# Editing a nanobody against the ribonuclease VapC

The target was VapC, a bacterial ribonuclease. The site was a mostly helical surface, with aromatic and aliphatic side chains beside a cluster of arginines.

Target sequence: MRRLVIDTNIYIDWFNAGRHEEILFAREGIKHLSAVVLMELRAGAFGVRDRRLVQRVESAFAKAGRILLPSRAVFVEAGEVLRQLQVKRGFHLETSHSIVNDVLIALSARSIGATVVTQNERHYRAIESIRAFQLVVVDSP

Starting nanobody: QLQLVESGGGLVQAGGSMRLSCAASRNIADEWVGWHRQAPGKQRELVAKIGYSGTEYADSVKGRFTISRDNTKNTVYLQMNSLKVEDTAVYYCAAFDIDDLEFYWGQGTQVTVSS

Co-folded model of the target and the binder:
């Protein structure tokens, strides 16, 4: 059974526009909620409804035992990947804060053999060029 | 478990109108609810969907179909105007239940458009 880690913007597009249901409902895949994705969802939930939706998502994944926390090893490896992104791909951590979260998501997914599903091709292809992981890119609406 | 029950289908002449209803077993104001259809020999396709703050329509039905809801009745409607023979299909109501992480379907209602 294929394991999936769904990136933040796909949840947001679903909340706001009902998009990507075929990805979120794929019966052949076991979805895991990255704790980093959860953090980003909570950080962007300004209204009462959005906060309620994020809490419902968290509760569902917690009940299923499928919230994925980055391990100590993932954080250590992320430091090296971030260093290589700066040296080899020209990223600047002072102005590219979102790449830090994407590295943690990718390496957490890698640690359990999961596929990352994302709309952010630039970031995830750059990470992939330094540390291989399974990636599916979906078109942004 | 979220339950969805469609009603309102039947036989209608081309150019006519029909309204479908989807009654939910609980409040669905936070969920996106969609109408899908499956014509004989074809794959099921999304027709329209409605969420808290927006709607979307398939290109083939824009301007002819209107999705709406009444949250006090836990019901979503599909108003179908200017019906064409190619609108003939089984129409299904569907929603993703956030709490279960599962997609639920109704049993469907037949719409037949005669020329």
């Amino acid at each position: 059974m294929r394991r999936l880690v769904i990136d933040t913007n796909i949840y947001i597009d679903w909340f706001n526009a009902g998009r990507h249901e075929e990805i979120l409902f794929a019966r052949e895949g076991i979805k895991h909620l990255s704790a980093v994705v959860l953090m980003e969802l909570r950080a962007g939930a300004f209204g009462v409804r959005d906060r309620r939706l994020v809490q419902r998502v968290e509760s569902a994944f917690a009940k299923a035992g499928r919230i994925l926390l980055p391990s100590r090893a993932v954080f250590v490896e992320a430091g090296e990947v971030l260093r290589q992104l700066q040296v080899k791909r020209g990223f600047h951590l002072e102005t590219s804060h979102s790449i830090v979260n994407d590295v943690l998501i990718a390496l957490s997914a890698r640690s359990i053999g999961a596929t990352v599903v994302t709309q952010n091709e630039r970031h995830y292809r750059a990470i992939e060029s330094i540390r291989a992981f399974q990636l599916v890119v979906v078109d942004s609406p | 478990q979220l339950q969805l029950v469609e009603s309102g289908g039947g036989l209608v002449q081309a150019g006519g109108s029909m309204r479908l209803s989807c009654a939910a077993s609980r409040n669905i104001a936070d969920e996106w609810v969609g109408w899908h259809r499956q014509a004989p020999g074809k794959q099921r396709e999304l027709v329209a969907k409605i969420g808290y703050s927006g709607t979307e329509y398939a290109d083939s039905v824009k301007g002819r179909f209107t999705i709406s809801r009444d949250n006090t009745k836990n019901t979503v409607y599909l108003q179908m105007n200017s019906l064409k023979v190619e609108d003939t299909a089984v129409y299904y109501c569907a929603a993703f239940d956030i709490d279960d992480l599962e997609f639920y379907w109704g049993q469907g209602t037949q719409v037949t458009v005669s020329s």

All structures, and all verdicts on whether an edit strengthened, weakened or maintained binding, came from computation rather than measurement. Numbering is sequential along each chain, not by an antibody scheme.

In the starting design, the first incumbent, binder Asp30, Glu31 and Asp99 formed salt bridges within the target's cluster of Arg49, Arg52 and Arg56. Binder Trp32 hydrogen-bonded to the target backbone, while Phe96, Ile98 and Leu101 in CDR3 lay against hydrophobic side chains.

## Trial 1: Asp30Lys+Tyr52Phe+Phe103Tyr

This variant scored far below the incumbent. Binder Asp30, in CDR1, had paired with target Arg49, Arg52 and Arg56, so lysine probably turned attraction into repulsion. No reliable pose emerged, and the aromatic swaps could not be judged separately.

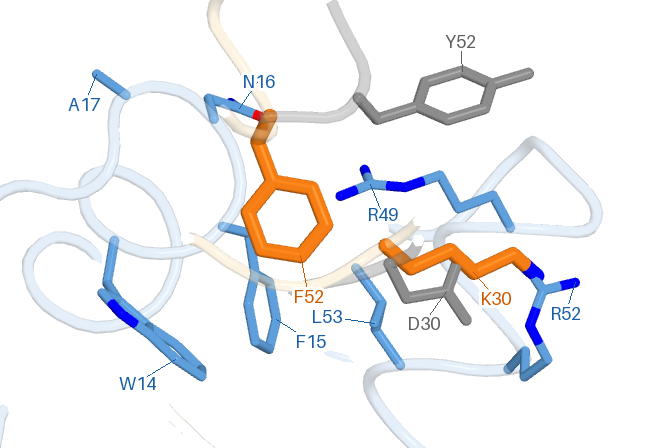
Asp30Lys+Tyr52Phe laid onto the earlier pose near target Arg49 and Arg52, with old side chains gray, new ones orange and target residues blue. The close-ups each come from a single predicted structure, whose polar contacts are dashed; some don't hold up in repeat predictions, and the text doesn't count them.

## Trial 2: Trp32Thr+Ile98Gln+Leu101Trp

The calculation strongly disfavored these edits and could not place the binder confidently. Binder Trp32 had hydrogen-bonded to the backbone of target Trp14 and Phe15, which threonine may be too short to reach. Glutamine also brought polarity where isoleucine had met target Trp14 and Val57.

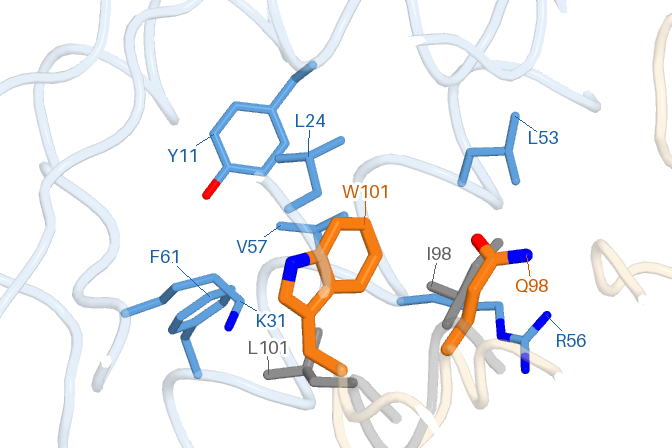
Leu101Trp+Ile98Gln with target Tyr11, Leu24, Val57 and Phe61.

## Trial 3: Glu31Gln+Glu56Gln+Asp99Ala

The result was expected to be a weaker binder. Binder positions 31 and 99 lost their salt bridges to target Arg56, and position 56 traded its bridge to target Arg19 for a backbone hydrogen bond to Ala17. A new pairing of binder Lys49 with target Glu21 apparently did not compensate.

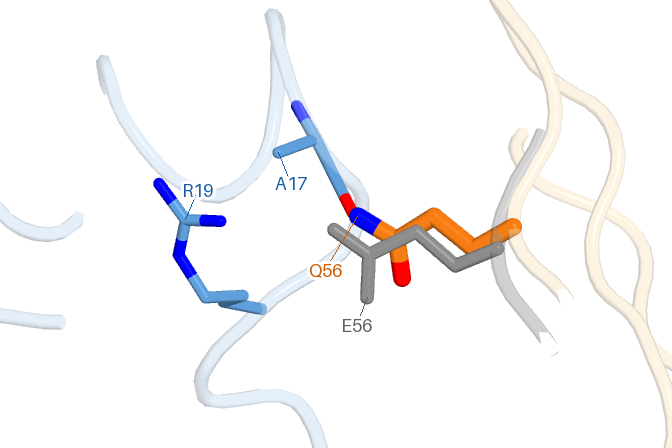
Glu56Gln beside target Ala17 and Arg19.

## Trial 4: Lys49Pro+Asp99Asn+Phe103His

This combination ranked far lower, with its pose unresolved. Binder Lys49 had hydrogen-bonded to the backbone of target Gly18. Proline cannot donate that bond and may have distorted the strand, while asparagine removed a charge facing target Arg56.

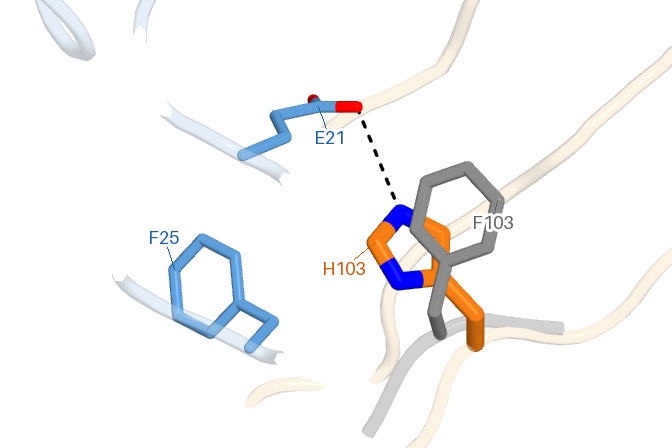
Phe103His near target Glu21 and Phe25.

## Trial 5: Gly54Val+Phe96Tyr+Leu101Phe

This variant scored far above the starting design and became the incumbent. Binder Leu101 had contacted target Ala60 and Phe61; phenylalanine kept both and reached Tyr11, Leu24, Phe25 and Val57, suggesting that its broad ring filled a hydrophobic hollow. Binder Tyr96 added contact with target Glu21, whereas Val54 only grazed target Asn16. Unedited binder Asp97 gained a salt bridge to target Arg56. No edit's share was isolated.

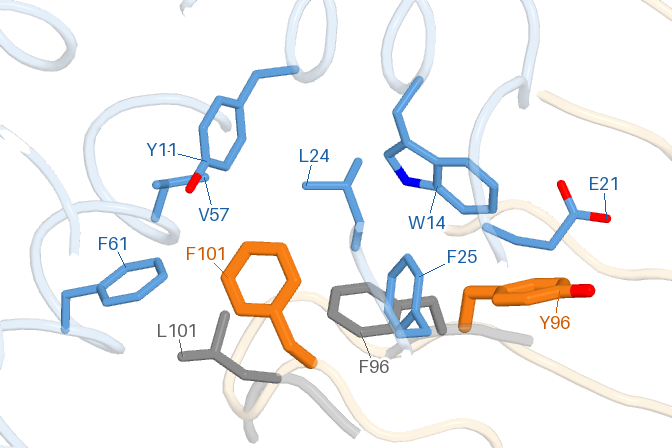
Leu101Phe+Phe96Tyr among target Tyr11, Trp14, Glu21, Phe25 and Phe61.

## Trial 6: Tyr52Asp+Asp99Leu+Phe101Leu

By the model, this design was much less likely to bind. Binder Leu101 retained only target Ala60 and Phe61, and binder positions 97 and 99 both lost their bridges to target Arg56. Those losses seemingly outweighed a new salt bridge from binder Asp52 to target Arg49.

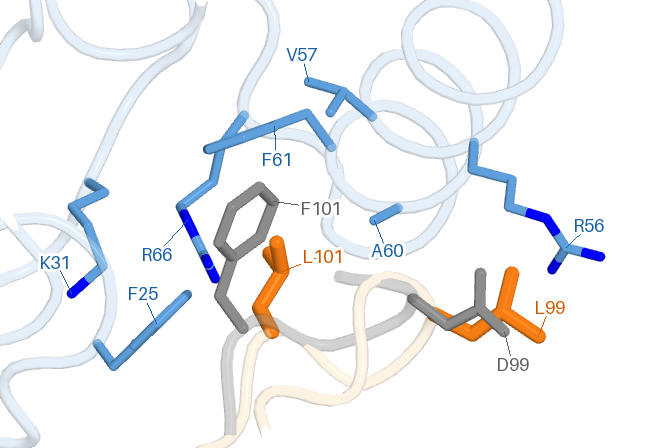
Phe101Leu+Asp99Leu with target Arg56, Ala60 and Phe61.

## Trial 7: Val54Lys+Tyr96Phe+Phe101Leu

These edits ranked far below the incumbent. Binder Phe96 lost contact with target Glu21, Leu101 covered less hydrophobic surface, and Asp97 no longer paired with target Arg56. Binder Lys54, like valine, merely brushed target Asn16, making the two CDR3 reversions the likelier cause.

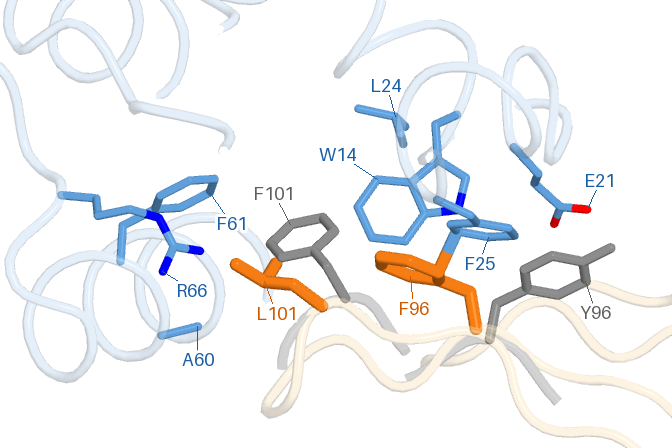
Phe101Leu+Tyr96Phe near target Trp14, Glu21, Phe25 and Phe61.

## Trial 8: Tyr96Trp+Asp97Gly+Ile98Phe

A much weaker binder was predicted. Binder Trp96 kept the same neighbors and Phe98 added target Trp14 and Phe15. However, Gly97 gave up the bridge to target Arg56, binder Asp30 lost its bridge to target Arg49, and Trp32 lost its hydrogen bond to target Phe15. Bulkier rings may have displaced CDR1, or glycine may have loosened CDR3.

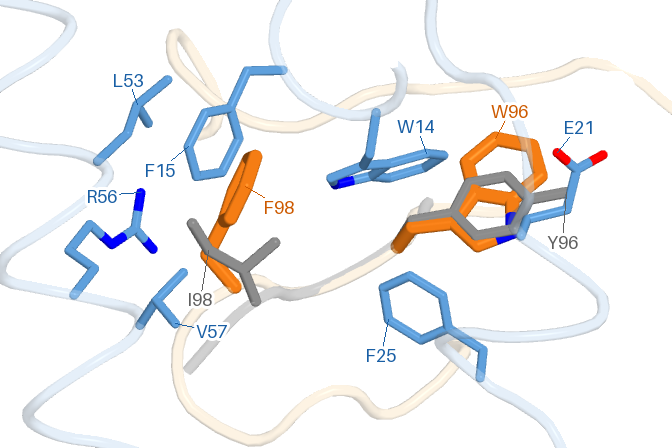
Ile98Phe+Tyr96Trp with target Trp14, Phe15, Phe25 and Leu53.

## Trial 9: Glu31Asp+Lys49Tyr+Asp97Leu

The calculation disfavored this set. Binder Asp31 preserved the salt bridge to target Arg56, but Leu97 could not. Binder Tyr49 rested against target Gly18 without lysine's hydrogen bond. The lost polar contacts offered a plausible explanation.

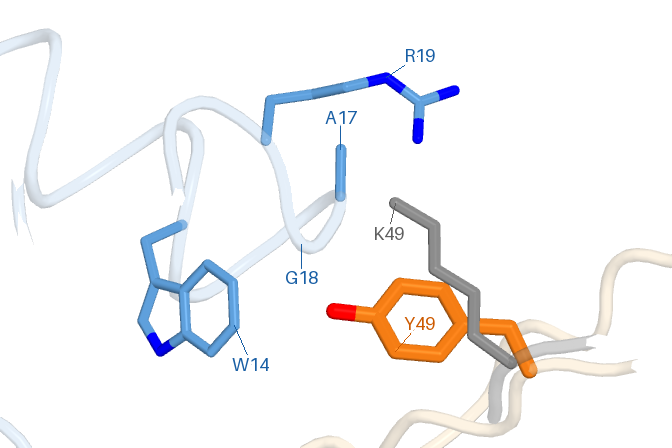
Lys49Tyr beside target Ala17, Gly18 and Arg19.

## Trial 10: Asp30Tyr+Asp100Phe+Glu102Leu

The design scored far below the incumbent. Binder Tyr30 lay against target Arg49 and Arg52 but, being neutral, replaced none of aspartate's salt bridges. Binder positions 100 and 102 had little contact before or after, although removing their charges may also have reduced attraction to this basic site.

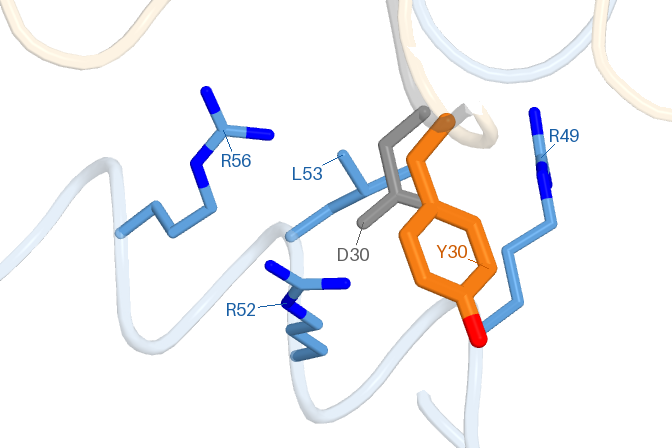
Asp30Tyr with target Arg49, Arg52, Leu53 and Arg56.

## Trial 11: Trp32Tyr+Tyr96Arg+Phe101Asp

Binding became far less likely in the model, which settled on no dependable pose. Charges replaced binder rings that had covered target Trp14, Phe25 and Phe61, where burying them would probably be costly. Binder Tyr32 may also have failed to reproduce tryptophan's bonds to the target backbone.

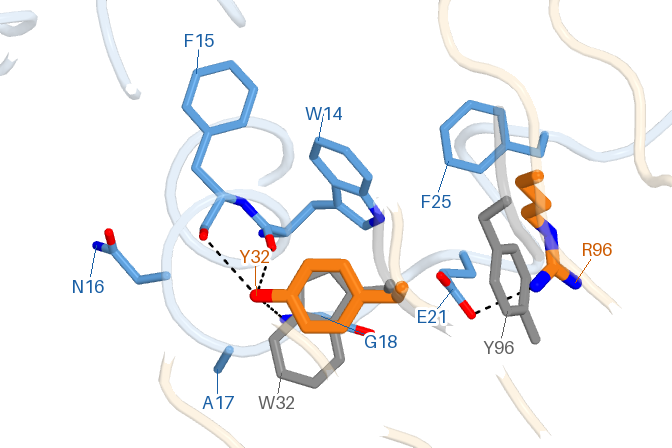
Trp32Tyr+Tyr96Arg near target Trp14, Phe15, Glu21 and Phe25.

## Trial 12: Glu31Asp+Ser53Thr+Phe103Val

The calculation strongly favored this set, which became the incumbent. Binder Val103 nestled against target Phe25, which phenylalanine had only skimmed. Binder Asp31 held the bridge to target Arg56 with a shorter side chain, and Thr53, like serine, made no lasting contact. These modest changes did not explain so large a gain.

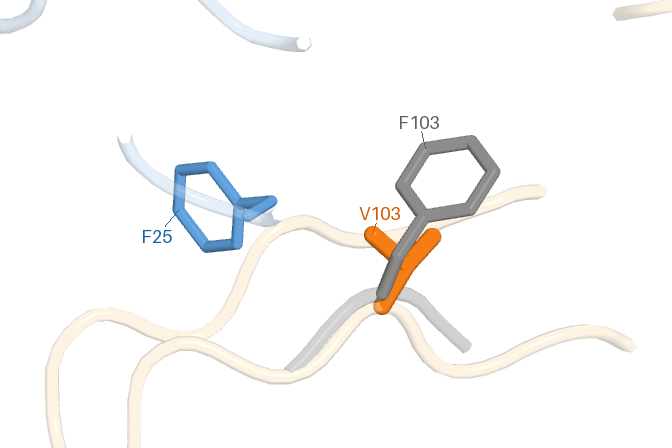
Phe103Val beside target Phe25.

## Trial 13: Asp31Trp+Tyr52Gln+Asp99Gln

This variant ranked far lower. Binder positions 31, 97 and 99 all lost salt bridges to target Arg56, although Asp30 gained one. Binder Gln52 still touched target Arg49 and Gln99 still touched Arg56, suggesting that neutral contact was a poor substitute for charge pairing.

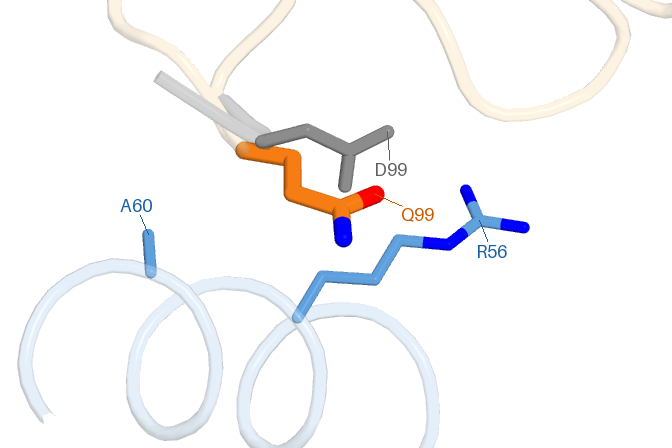
Asp99Gln with target Arg56 and Ala60.

## Trial 14: Asp30Ala+Tyr96Gln+Asp99Pro

These edits were expected to give a much weaker binder, and its placement was uncertain. They removed two acids facing the target's arginines, along with the tyrosine that covered target Trp14 and Phe25 and, in this incumbent, hydrogen-bonded to Glu21. Proline may additionally have bent CDR3.

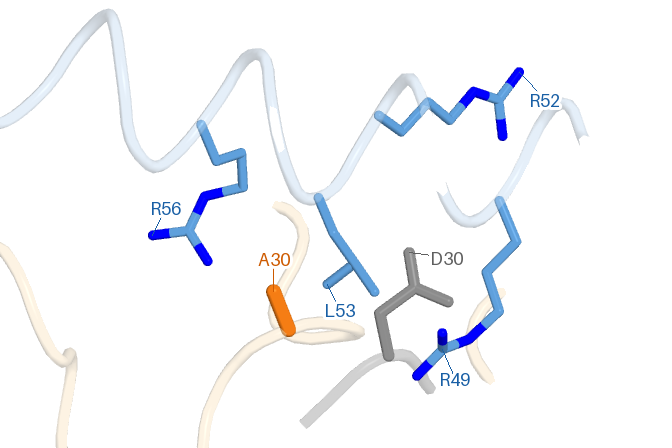
Asp30Ala near target Arg49, Arg52, Leu53 and Arg56.

## Trial 15: Glu56Asp+Phe101Leu+Val103Leu

The combination scored below the incumbent. Binder Asp56 lost the bridge to target Arg19, presumably for lack of reach. Binder Leu101 retained target Phe25, Lys31 and Phe61 but relinquished Tyr11, Leu24, Val57 and Ala60, while Leu103 scarcely met target Phe25.

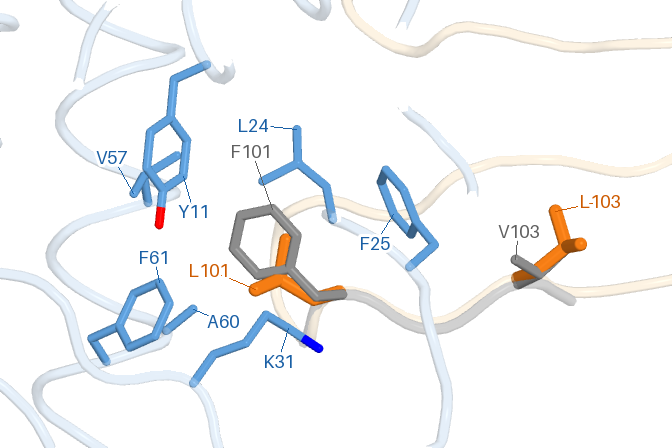
Phe101Leu+Val103Leu among target Tyr11, Leu24, Phe25 and Phe61.

## Trial 16: Asp31Val+Phe101Leu+Val103Phe

The model rated this design far less likely to bind. Binder Val31 lost target Arg56, Leu101 withdrew to target Ala60 and Phe61, and Trp32 lost its hydrogen bond to target Trp14. Binder Phe103 still contacted target Phe25, so the contacts pointed mainly to the other edits.

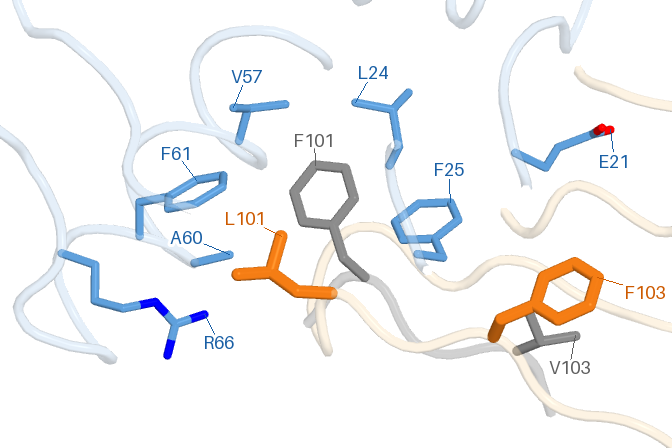
Phe101Leu+Val103Phe with target Phe25, Ala60 and Phe61.

## The final design

The best design came from trial 12 and ranked far higher than the start. It carried Glu31Asp+Ser53Thr+Gly54Val+Phe96Tyr+Leu101Phe+Phe103Val.

Final nanobody: QLQLVESGGGLVQAGGSMRLSCAASRNIADDWVGWHRQAPGKQRELVAKIGYTVTEYADSVKGRFTISRDNTKNTVYLQMNSLKVEDTAVYYCAAYDIDDFEVYWGQGTQVTVSS

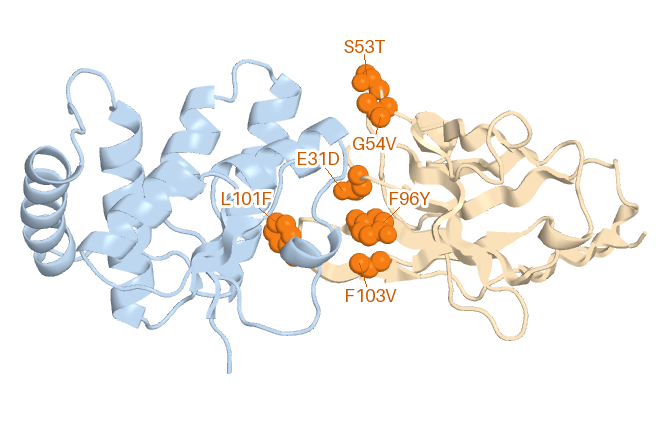
The final complex, with the target pale blue, the binder pale orange and side chains that differ from the start as orange spheres.

## What VapC wants from a binder

The predictions favored acids at binder positions 30, 31, 97 and 99, facing target Arg49, Arg52 and Arg56, and a glutamate at binder position 56 to reach target Arg19. On the hydrophobic surface, they favored binder Phe101 between target Tyr11, Phe25 and Phe61, Tyr96 beside target Trp14 and Glu21, and a compact Val103 against target Phe25. Binder Trp32 and Lys49 supplied hydrogen bonds to the target backbone.

Designs were disfavored when they neutralized or reversed those acids, returned position 101 to leucine, put charges on the hydrophobic surface, enlarged positions 96 and 98, or introduced proline at the interface. Because edits always came in groups, each single-position preference remained an inference.